Mutating a minibinder against a DUF1579 protein

The starting design is a helical minibinder of 67 residues, and its target is a DUF1579 domain-containing protein from Bacteroidota. It has no well-defined seat on that target: the modelling cannot place the two chains together with confidence. All the structures and outcomes here are computed, with each design judged at its predicted interface, and none is measured.

The target, possibly one domain of the full protein: MKRLTLTFCFAAIIFAACNNESKTPEETTKADTPAAATAEKAAEPYTMPDSATMMKNWTAYMTPGDMHKMMASWNGNWTGEITMWESPDAPPQKSVGKAVNKMIMGGRYQSATYTGNMMGMPFEGQSTLAYDNNSKQFISTWIDNMGTGMMVLKGSWDPGSKSMTLTGKMVDPISGTNRETDIREVFKIIDDKTQTMEMYCPGMDGKEFKTMEIKYTRSK

The starting binder: SDEEEKEFAELADEIADRVDEHYKDGLFSDEAKESITAGRIGVMYFFMKNHGVTIEEMEDTLNEVLS

A model of the two together, with the target as the first chain:
């Protein structure tokens, strides 16, 4: 079920127009933030709560809730049918991978491993998915054997659409620089045995296109 | 005190029971439930011993966090 992150490292970085070099128009910074306004936006002094409230807050922070139960329901083995596009007009490339999901750290995080084959070589990836009880956000990390960076995405679950949208940035592996590209992933639950993930990045014209989709099916 | 330690031991048993009830639908392993129980006991004991939090305040927390 880390299908959000499994697909991530496979296609969009290497061949997708996520490496769009035409997106520079908004790098002109208005660096002249007024110092007074910045000082007023600086954190107001923190007042610690009383001890009973501190205890309650930490206890709530460390206690798995409904979102952690939802992630735990995704434990197990999954087969992913992967489709990738290098550009909006390119023919898709298809592959198959496997994901193994499990809850770790006392039911507080989901750890997932991914294995597959990429151009005849073994592929492996690993992800962690968190739900922060205070910020009410999901946080996803991804690492694999095709890079040395770490992708970090954040977002939320929508129970109405049964989907999770995560966004963030990662360093482009092709440019040879620290250039970043924007990433948007949409994870959706179809039923108890079927889930999908779609990944979107800006193309050469700056418009998002789908760089990857995965259909996950529980496997035995 | 011996009385305070005894009251806390009774609370610790209650914590274990509440964790078992709250996570009874089989989604969490026994190991995970033990970790949740141990974490709550550890935090509450720390605040009892070092910050003067009372057993009553701990009971209130149990009712709010797992309800």
């Amino acid at each position: 079920m880390k299908r959000l992150t499994l697909t991530f490292c496979f296609a969009a970085i290497i061949f997708a127009a996520c490496n769009n070099e035409s997106k520079t128009p908004e790098e002109t910074t208005k660096a002249d933030t007024p110092a007074a306004a910045t000082a007023e936006k600086a954190a107001e002094p923190y007042t610690m709560p009383d001890s009973a409230t501190m205890m309650k807050n930490w206890t709530a922070y460390m206690t798995p809730g409904d979102m952690h139960k939802m992630m735990a329901s995704w434990n197990g083995n999954w087969t992913g049918e992967i489709t990738m596009w290098e550009s909006p007009d390119a023919p898709p490339q298809k592959s198959v991978g496997k994901a193994v999901n499990k809850m770790i750290m006392g039911g507080r995080y989901q750890s997932a491993t991914y294995t597959g084959n990429m151009m005849g070589m073994p592929f492996e990836g690993q992800s962690t998915l968190a739900y922060d009880n205070n910020s009410k956000q999901f946080i996803s990390t991804w690492i694999d054997n095709m890079g040395t960076g770490m992708m970090v995405l954040k977002g939320s679950w929508d129970p109405g659409s049964k989907s999770m949208t995560l966004t963030g940035k990662m360093v482009d592996p092709i440019s040879g620089t620290n250039r970043e590209t924007d990433i948007r992933e949409v994870f959706k639950i179809i039923d108890d045995k079927t889930q999908t993930m779609e990944m979107y990045c800006p193309g050469m014209d700056g418009k998002e296109f789908k760089t990857m989709e995965i259909k996950y099916t529980r496997s035995k | 005190s011996d009385e305070e330690e005894k009251e806390f031991a009774e609370l610790a048993d209650e914590i274990a029971d509440r964790v078992d009830e709250h996570y009874k639908d089989g989604l969490f392993s026994d190991e995970a439930k033990e970790s949740i129980t141990a974490g709550r006991i550890g935090v509450m004991y720390f605040f009892m011993k070092n910050h003067g939090v009372t057993i009553e305040e701990m009971e209130d927390t149990l009712n709010e966090v797992l309800s």

Each mutant makes a single change to the running best, which at the outset is the starting design.

If Ala32Val, in the binder's second helix, is tested, it should come out behind the running best. Valine is bulkier than alanine and branches close to the backbone, which helices tolerate less well. That could be the cost, but neither version docks reliably, so there are no contacts to check the idea against. Alanine stays.

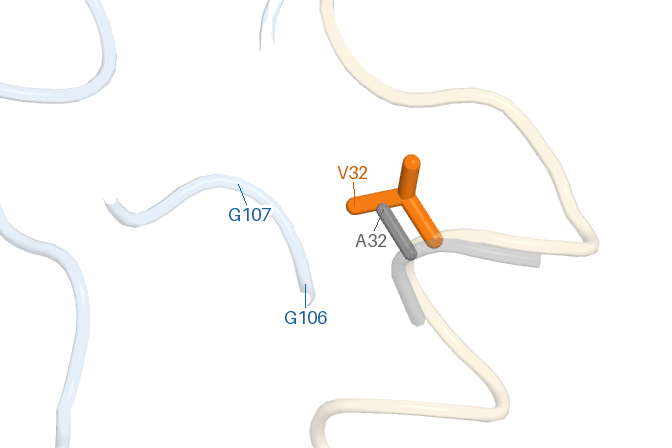
Ala32Val near the target's Gly106 and Gly107, with the old side chain in gray, the new one in orange and target residues in blue. These views use one predicted model apiece and draw its polar contacts as dashes; the discussion ignores those that don't recur across predictions.

The binder is altered by Val53Tyr, in the loop after the second helix. Its predicted grip on the target is thereby loosened. A compact hydrophobic side chain gives way to a large aromatic one, which needs much more room. The complex is uncertain both before and after, leaving the cause open, and valine is kept.

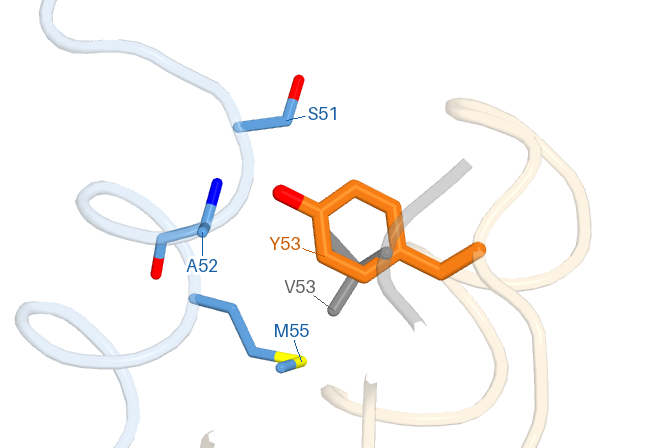
Val53Tyr with the target's Ser51, Ala52 and Met55.

Seemingly, the Gly39Ile variant's predicted affinity for the target is about the same as that of the running best. Putting a sizeable hydrophobic side chain where the second helix had none is a big chemical change, yet the binder still finds no definite place to sit. The mutation is not carried forward.

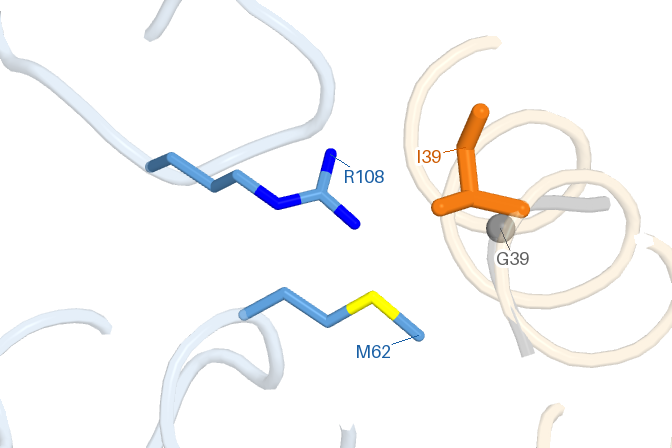
Gly39Ile with the target's Met62 and Arg108.

Ile36Leu, also in the second helix, should come out behind the running best if tested. The two residues are isomers, equally large and similarly greasy, and differ in where the side chain branches. With the placement of both designs in doubt, the loss cannot be traced to any contact. The starting design remains the running best.

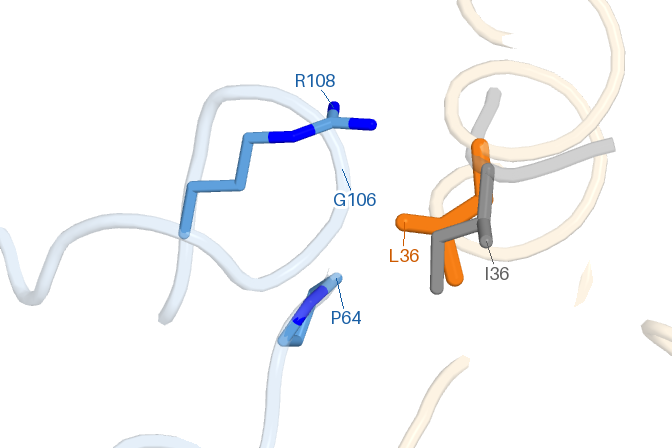
Ile36Leu with the target's Pro64, Gly106 and Arg108.

Changing the binder by Met48Arg is predicted to tighten its grip. The mutation trades a hydrophobic side chain late in the second helix for a long, positively charged one, and the model now places the binder with some confidence. Arg48 itself makes no lasting contact with the target, so the interface does not explain the gain. One possibility is an indirect effect, since arginine suits a water-facing position better than methionine does. This mutant becomes the running best.

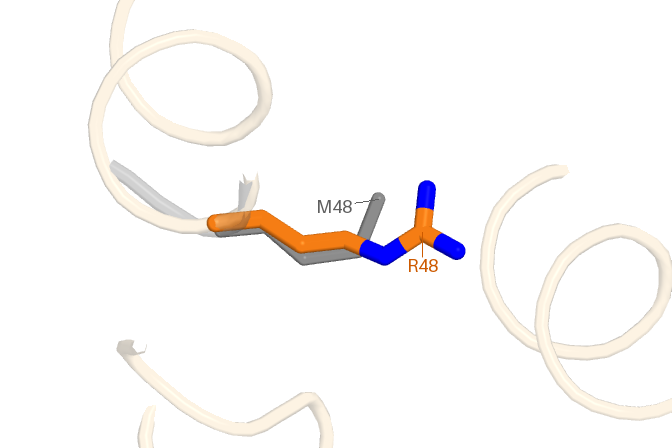
Met48Arg, with no target residue near enough to be drawn.

The His22Tyr variant's computed affinity appears far higher than that of the running best. In the binder's first helix, His22 meets the target through a backbone hydrogen bond with Lys69. Tyrosine keeps that bond, lies against Lys69 and adds a hydrogen bond to the target's Asp66. The pairing makes chemical sense: an aromatic ring can rest on the hydrocarbon stretch of a lysine, and a hydroxyl is a good partner for a carboxylate.

Elsewhere, the binder's Asp25 gains a salt bridge to Lys69, and its Thr61 comes to rest on the target's Thr59. Since Thr61 is over in the third helix, the benefit may involve better seating of the whole binder. Tyr22 joins Arg48 in the running best.

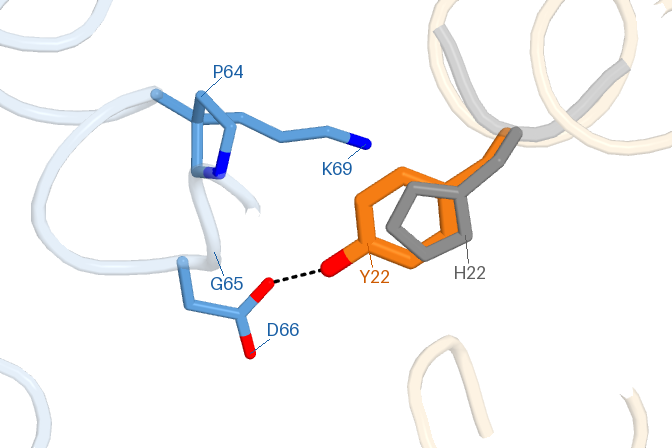
His22Tyr with the target's Pro64, Gly65, Asp66 and Lys69.

If Tyr23Ile is tested, it should fall far behind the running best. Tyr23, in the loop after the binder's first helix, hydrogen-bonds to the backbone of the target's Pro64 and presses against both Pro64 and Lys69. Isoleucine has neither a flat ring nor a hydroxyl, and with it the model no longer settles on a binding position. Tyr23 therefore looks like an anchor, though this swap cannot separate the value of the ring from that of the hydrogen bond. It stays.

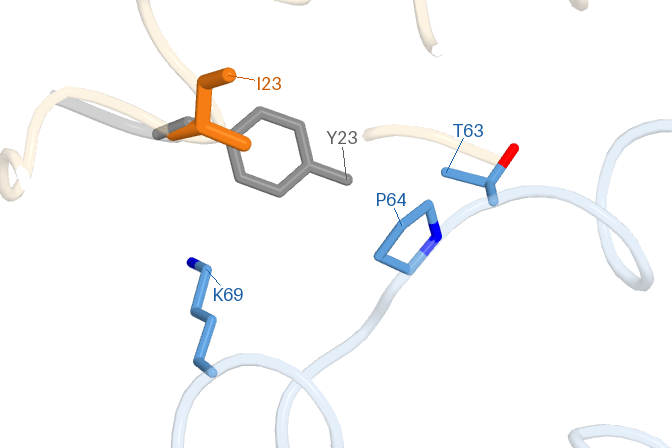
Tyr23Ile with the target's Thr63, Pro64 and Lys69.

With Arg40Ile in its second helix, the binder is expected to hold the target more tightly. Both side chains lean on the target's Thr59. Isoleucine may suit that spot because it can meet the threonine's methyl group without bringing a charge into the interface.

That is only an inference, and the other contact changes are losses. The binder's Tyr22 gives up its hydrogen bond to Asp66, its Asp25 loses the salt bridge to Lys69, and its Leu66 leaves the target's Thr63. The design improves anyway, which suggests that those polar links are dispensable. Ile40 is carried forward with Tyr22 and Arg48.

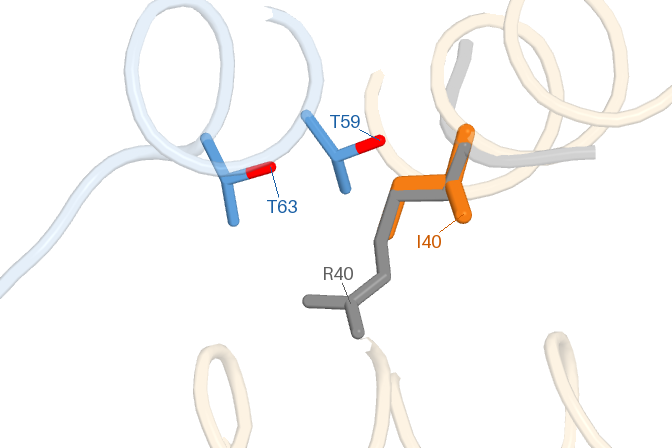
Arg40Ile with the target's Thr59 and Thr63.

Seemingly, the Phe47Ser variant has a lower predicted affinity than the running best. Phe47 reaches from the binder's second helix across Ser51, Met54, Met55 and Trp58 of a target helix, a mostly hydrophobic surface well suited to an aromatic ring. Small, polar serine reaches only Met55, and the binder's His51 also loses its hydrogen bond to the target's Ser51. Leaving that surface uncovered is the likely cost, and phenylalanine is retained.

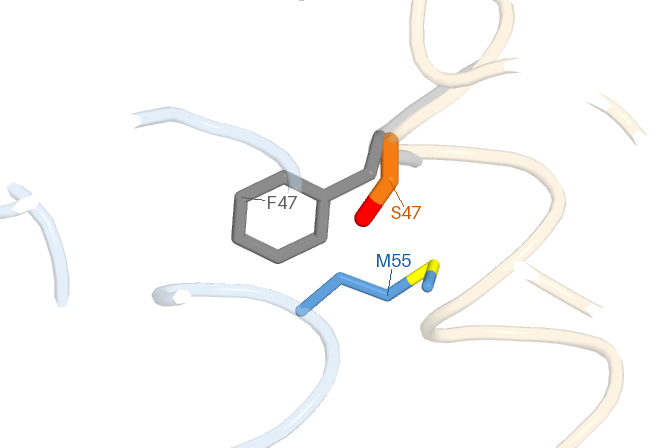
Phe47Ser with the target's Met55, the old binder laid onto the new pose.

Put to the test, Asp25Tyr should trail the running best. By this stage Asp25, in the binder's first loop, only grazes the target's Lys69, and tyrosine finds no stable partner on the target at all. A negative charge near the lysine may still help without a formal salt bridge, but such faint contact says little about the cause. Aspartate stays.

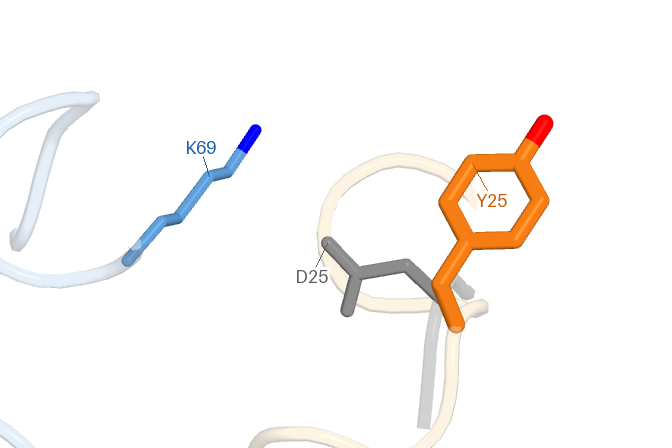
Asp25Tyr with the target's Lys69.

The binder is altered by Phe47Leu, and its modelled grip is greatly loosened. Leucine keeps the position hydrophobic and still touches the target's Met54 and Met55, but it misses Ser51 and Trp58. The binder's Val53 also comes away from the target's Ala52. Greasiness alone appears insufficient here, and the breadth of the ring probably matters. The contacts do not explain why leucine fares worse than serine. Phe47 is kept.

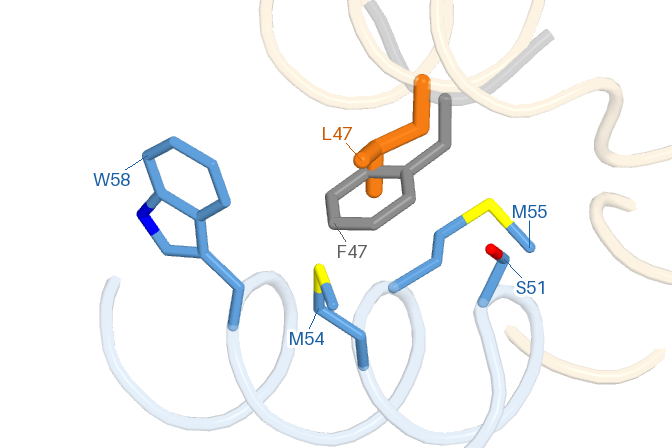
Phe47Leu with the target's Ser51, Met54, Met55 and Trp58.

The Ser35Tyr variant's affinity is predicted to be lower than that of the running best. From the binder's second helix, Ser35 hydrogen-bonds to Arg108 on a target strand. Tyrosine also has a hydroxyl, but carries it much farther from the backbone. It loses the bond and lies against the target's Gly106 instead, while the binder's Leu27 slips off the target's Ala72. A short polar side chain seems the better fit, and serine remains.

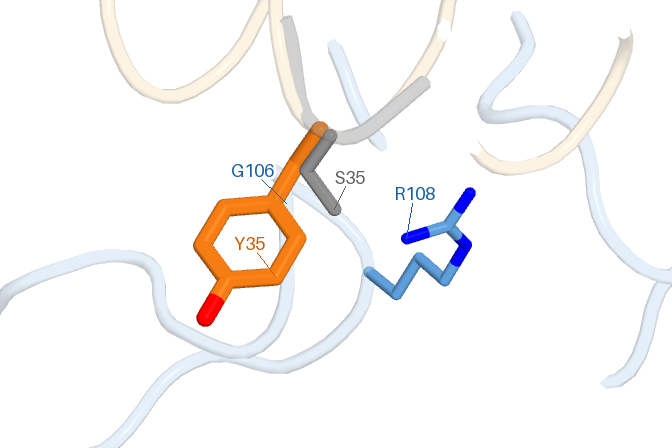
Ser35Tyr with the target's Gly106 and Arg108.

If Phe28Ile is tested, it should come out behind the running best. Phe28, in the binder's first loop, nestles among the target's Pro64, His68, Lys69, Ala72 and Gly107, tying together residues far apart in the sequence. Isoleucine merely brushes Ala72 and Gly107, and the neighboring binder residue Leu27 loses its hold on Ala72. The shorter side chain probably cannot fill the space, and the mutation is dropped.

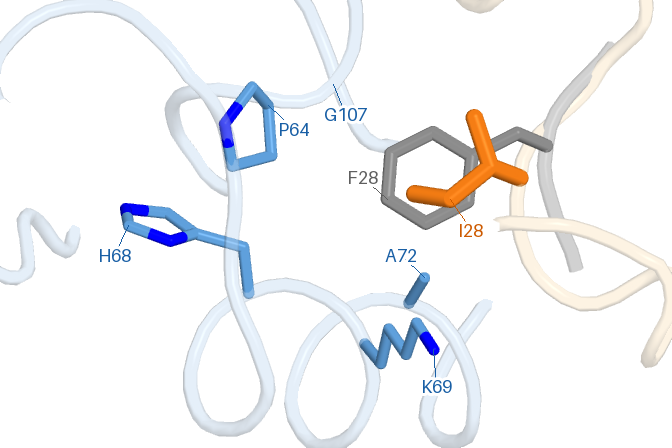
Phe28Ile with the target's Pro64, His68, Lys69, Ala72 and Gly107.

Altering the binder by Phe28Leu is expected to loosen its grip. Leucine branches farther out than isoleucine, but manages only glancing contact with the target's Pro64, Ala72 and Gly107. Again His68 and Lys69 go untouched at this position, and Leu27 parts from Ala72. With both isomers falling short, the site seems to need the size and flatness of a ring. Phe28 stays.

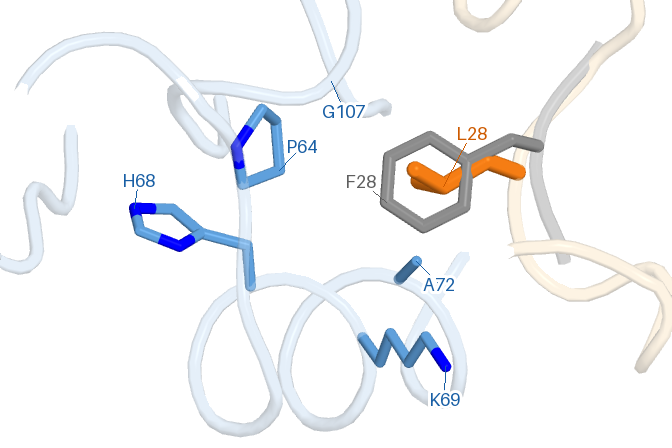
Phe28Leu with the target's Pro64, His68, Lys69, Ala72 and Gly107.

Seemingly, the Phe47Lys variant's computed affinity is far lower than that of the running best. Lysine's hydrocarbon chain can lie along the target's Met54 and Met55, but contact with Ser51 and Trp58 disappears, as does the hydrogen bond from the binder's His51 to Ser51. A charge beside this hydrophobic patch may add to the penalty, although uncharged leucine also does very poorly. What serine, leucine and lysine share is a failure to span the patch from Ser51 to Trp58. Phenylalanine is again retained.

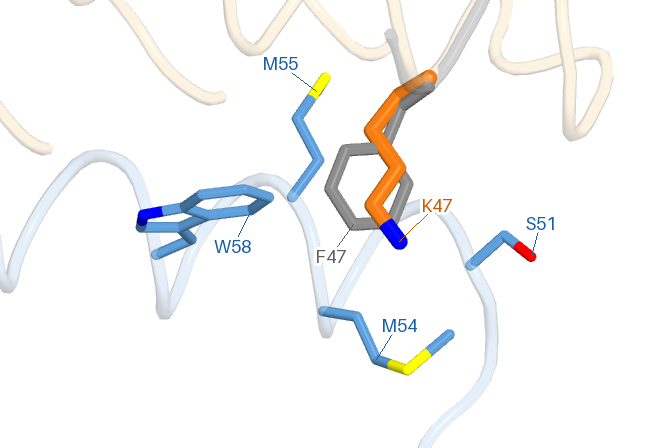
Phe47Lys with the target's Ser51, Met54, Met55 and Trp58.

Tested again, now on the design carrying Tyr22, Ile40 and Arg48, Ile36Leu should land far behind the running best. This time there are contacts to read. Ile36 rests on the target's Pro64, and leucine touches Thr63 as well. However, the binder's Ser35 loses its hydrogen bond to Arg108, and its Val43 lifts off the target's Met62. The different branching may nudge the second helix out of place, so that a local gain costs more along the rest of the helix. Isoleucine stays.

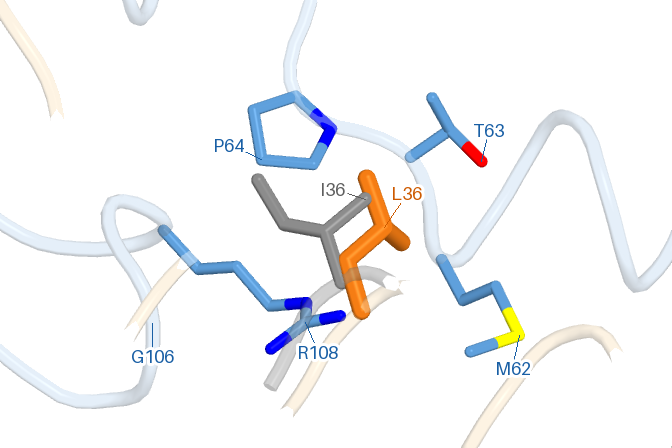
Ile36Leu with the target's Met62, Thr63, Pro64, Gly106 and Arg108.

The best design overall carries His22Tyr, Arg40Ile and Met48Arg. It is predicted to bind far better than the starting design, and its interface is modelled with confidence.

Its sequence: SDEEEKEFAELADEIADRVDEYYKDGLFSDEAKESITAGIIGVMYFFRKNHGVTIEEMEDTLNEVLS

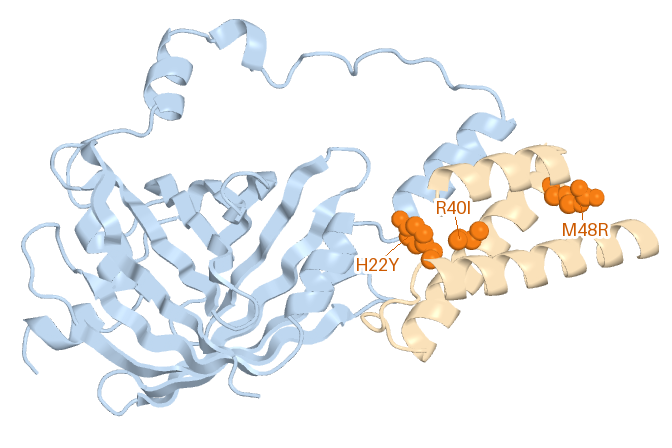
The whole final complex, with the target in pale blue, the binder in pale orange and the side chains that differ from the start as orange spheres.

The predictions favor a binder that covers two patches of this target with aromatic rings. Around the target's Pro64 and Lys69, they favor tyrosines at binder positions 22 and 23 and phenylalanine at 28, with Leu27 alongside on Lys69, Ala72 and Ser73. Across the target's Ser51, Met54, Met55 and Trp58, they favor phenylalanine at 47. Between the patches, the preference is for a small hydrogen-bonding serine at 35 facing Arg108, and isoleucines at 36 and 40 against Pro64 and Thr59. Away from the target, arginine is preferred to methionine at 48.

Other binder residues complete the modelled interface, though no mutant probes them in a well-defined complex. Ala32 sits on the target's Gly106, while Val43, Met44, Val53, Met58 and Val65 line the target's surface from Ser51 to Thr63. His51 hydrogen-bonds to Ser51, and Glu64 forms a salt bridge with the target's Lys56.

The predictions argue against replacing the rings at 23, 28 or 47 with non-aromatic side chains, even hydrophobic ones, against adding tyrosine at 25 or 35, and against treating leucine as a stand-in for isoleucine at 36. On this target they appear to reward a close match in shape more than bulk or hydrophobicity alone.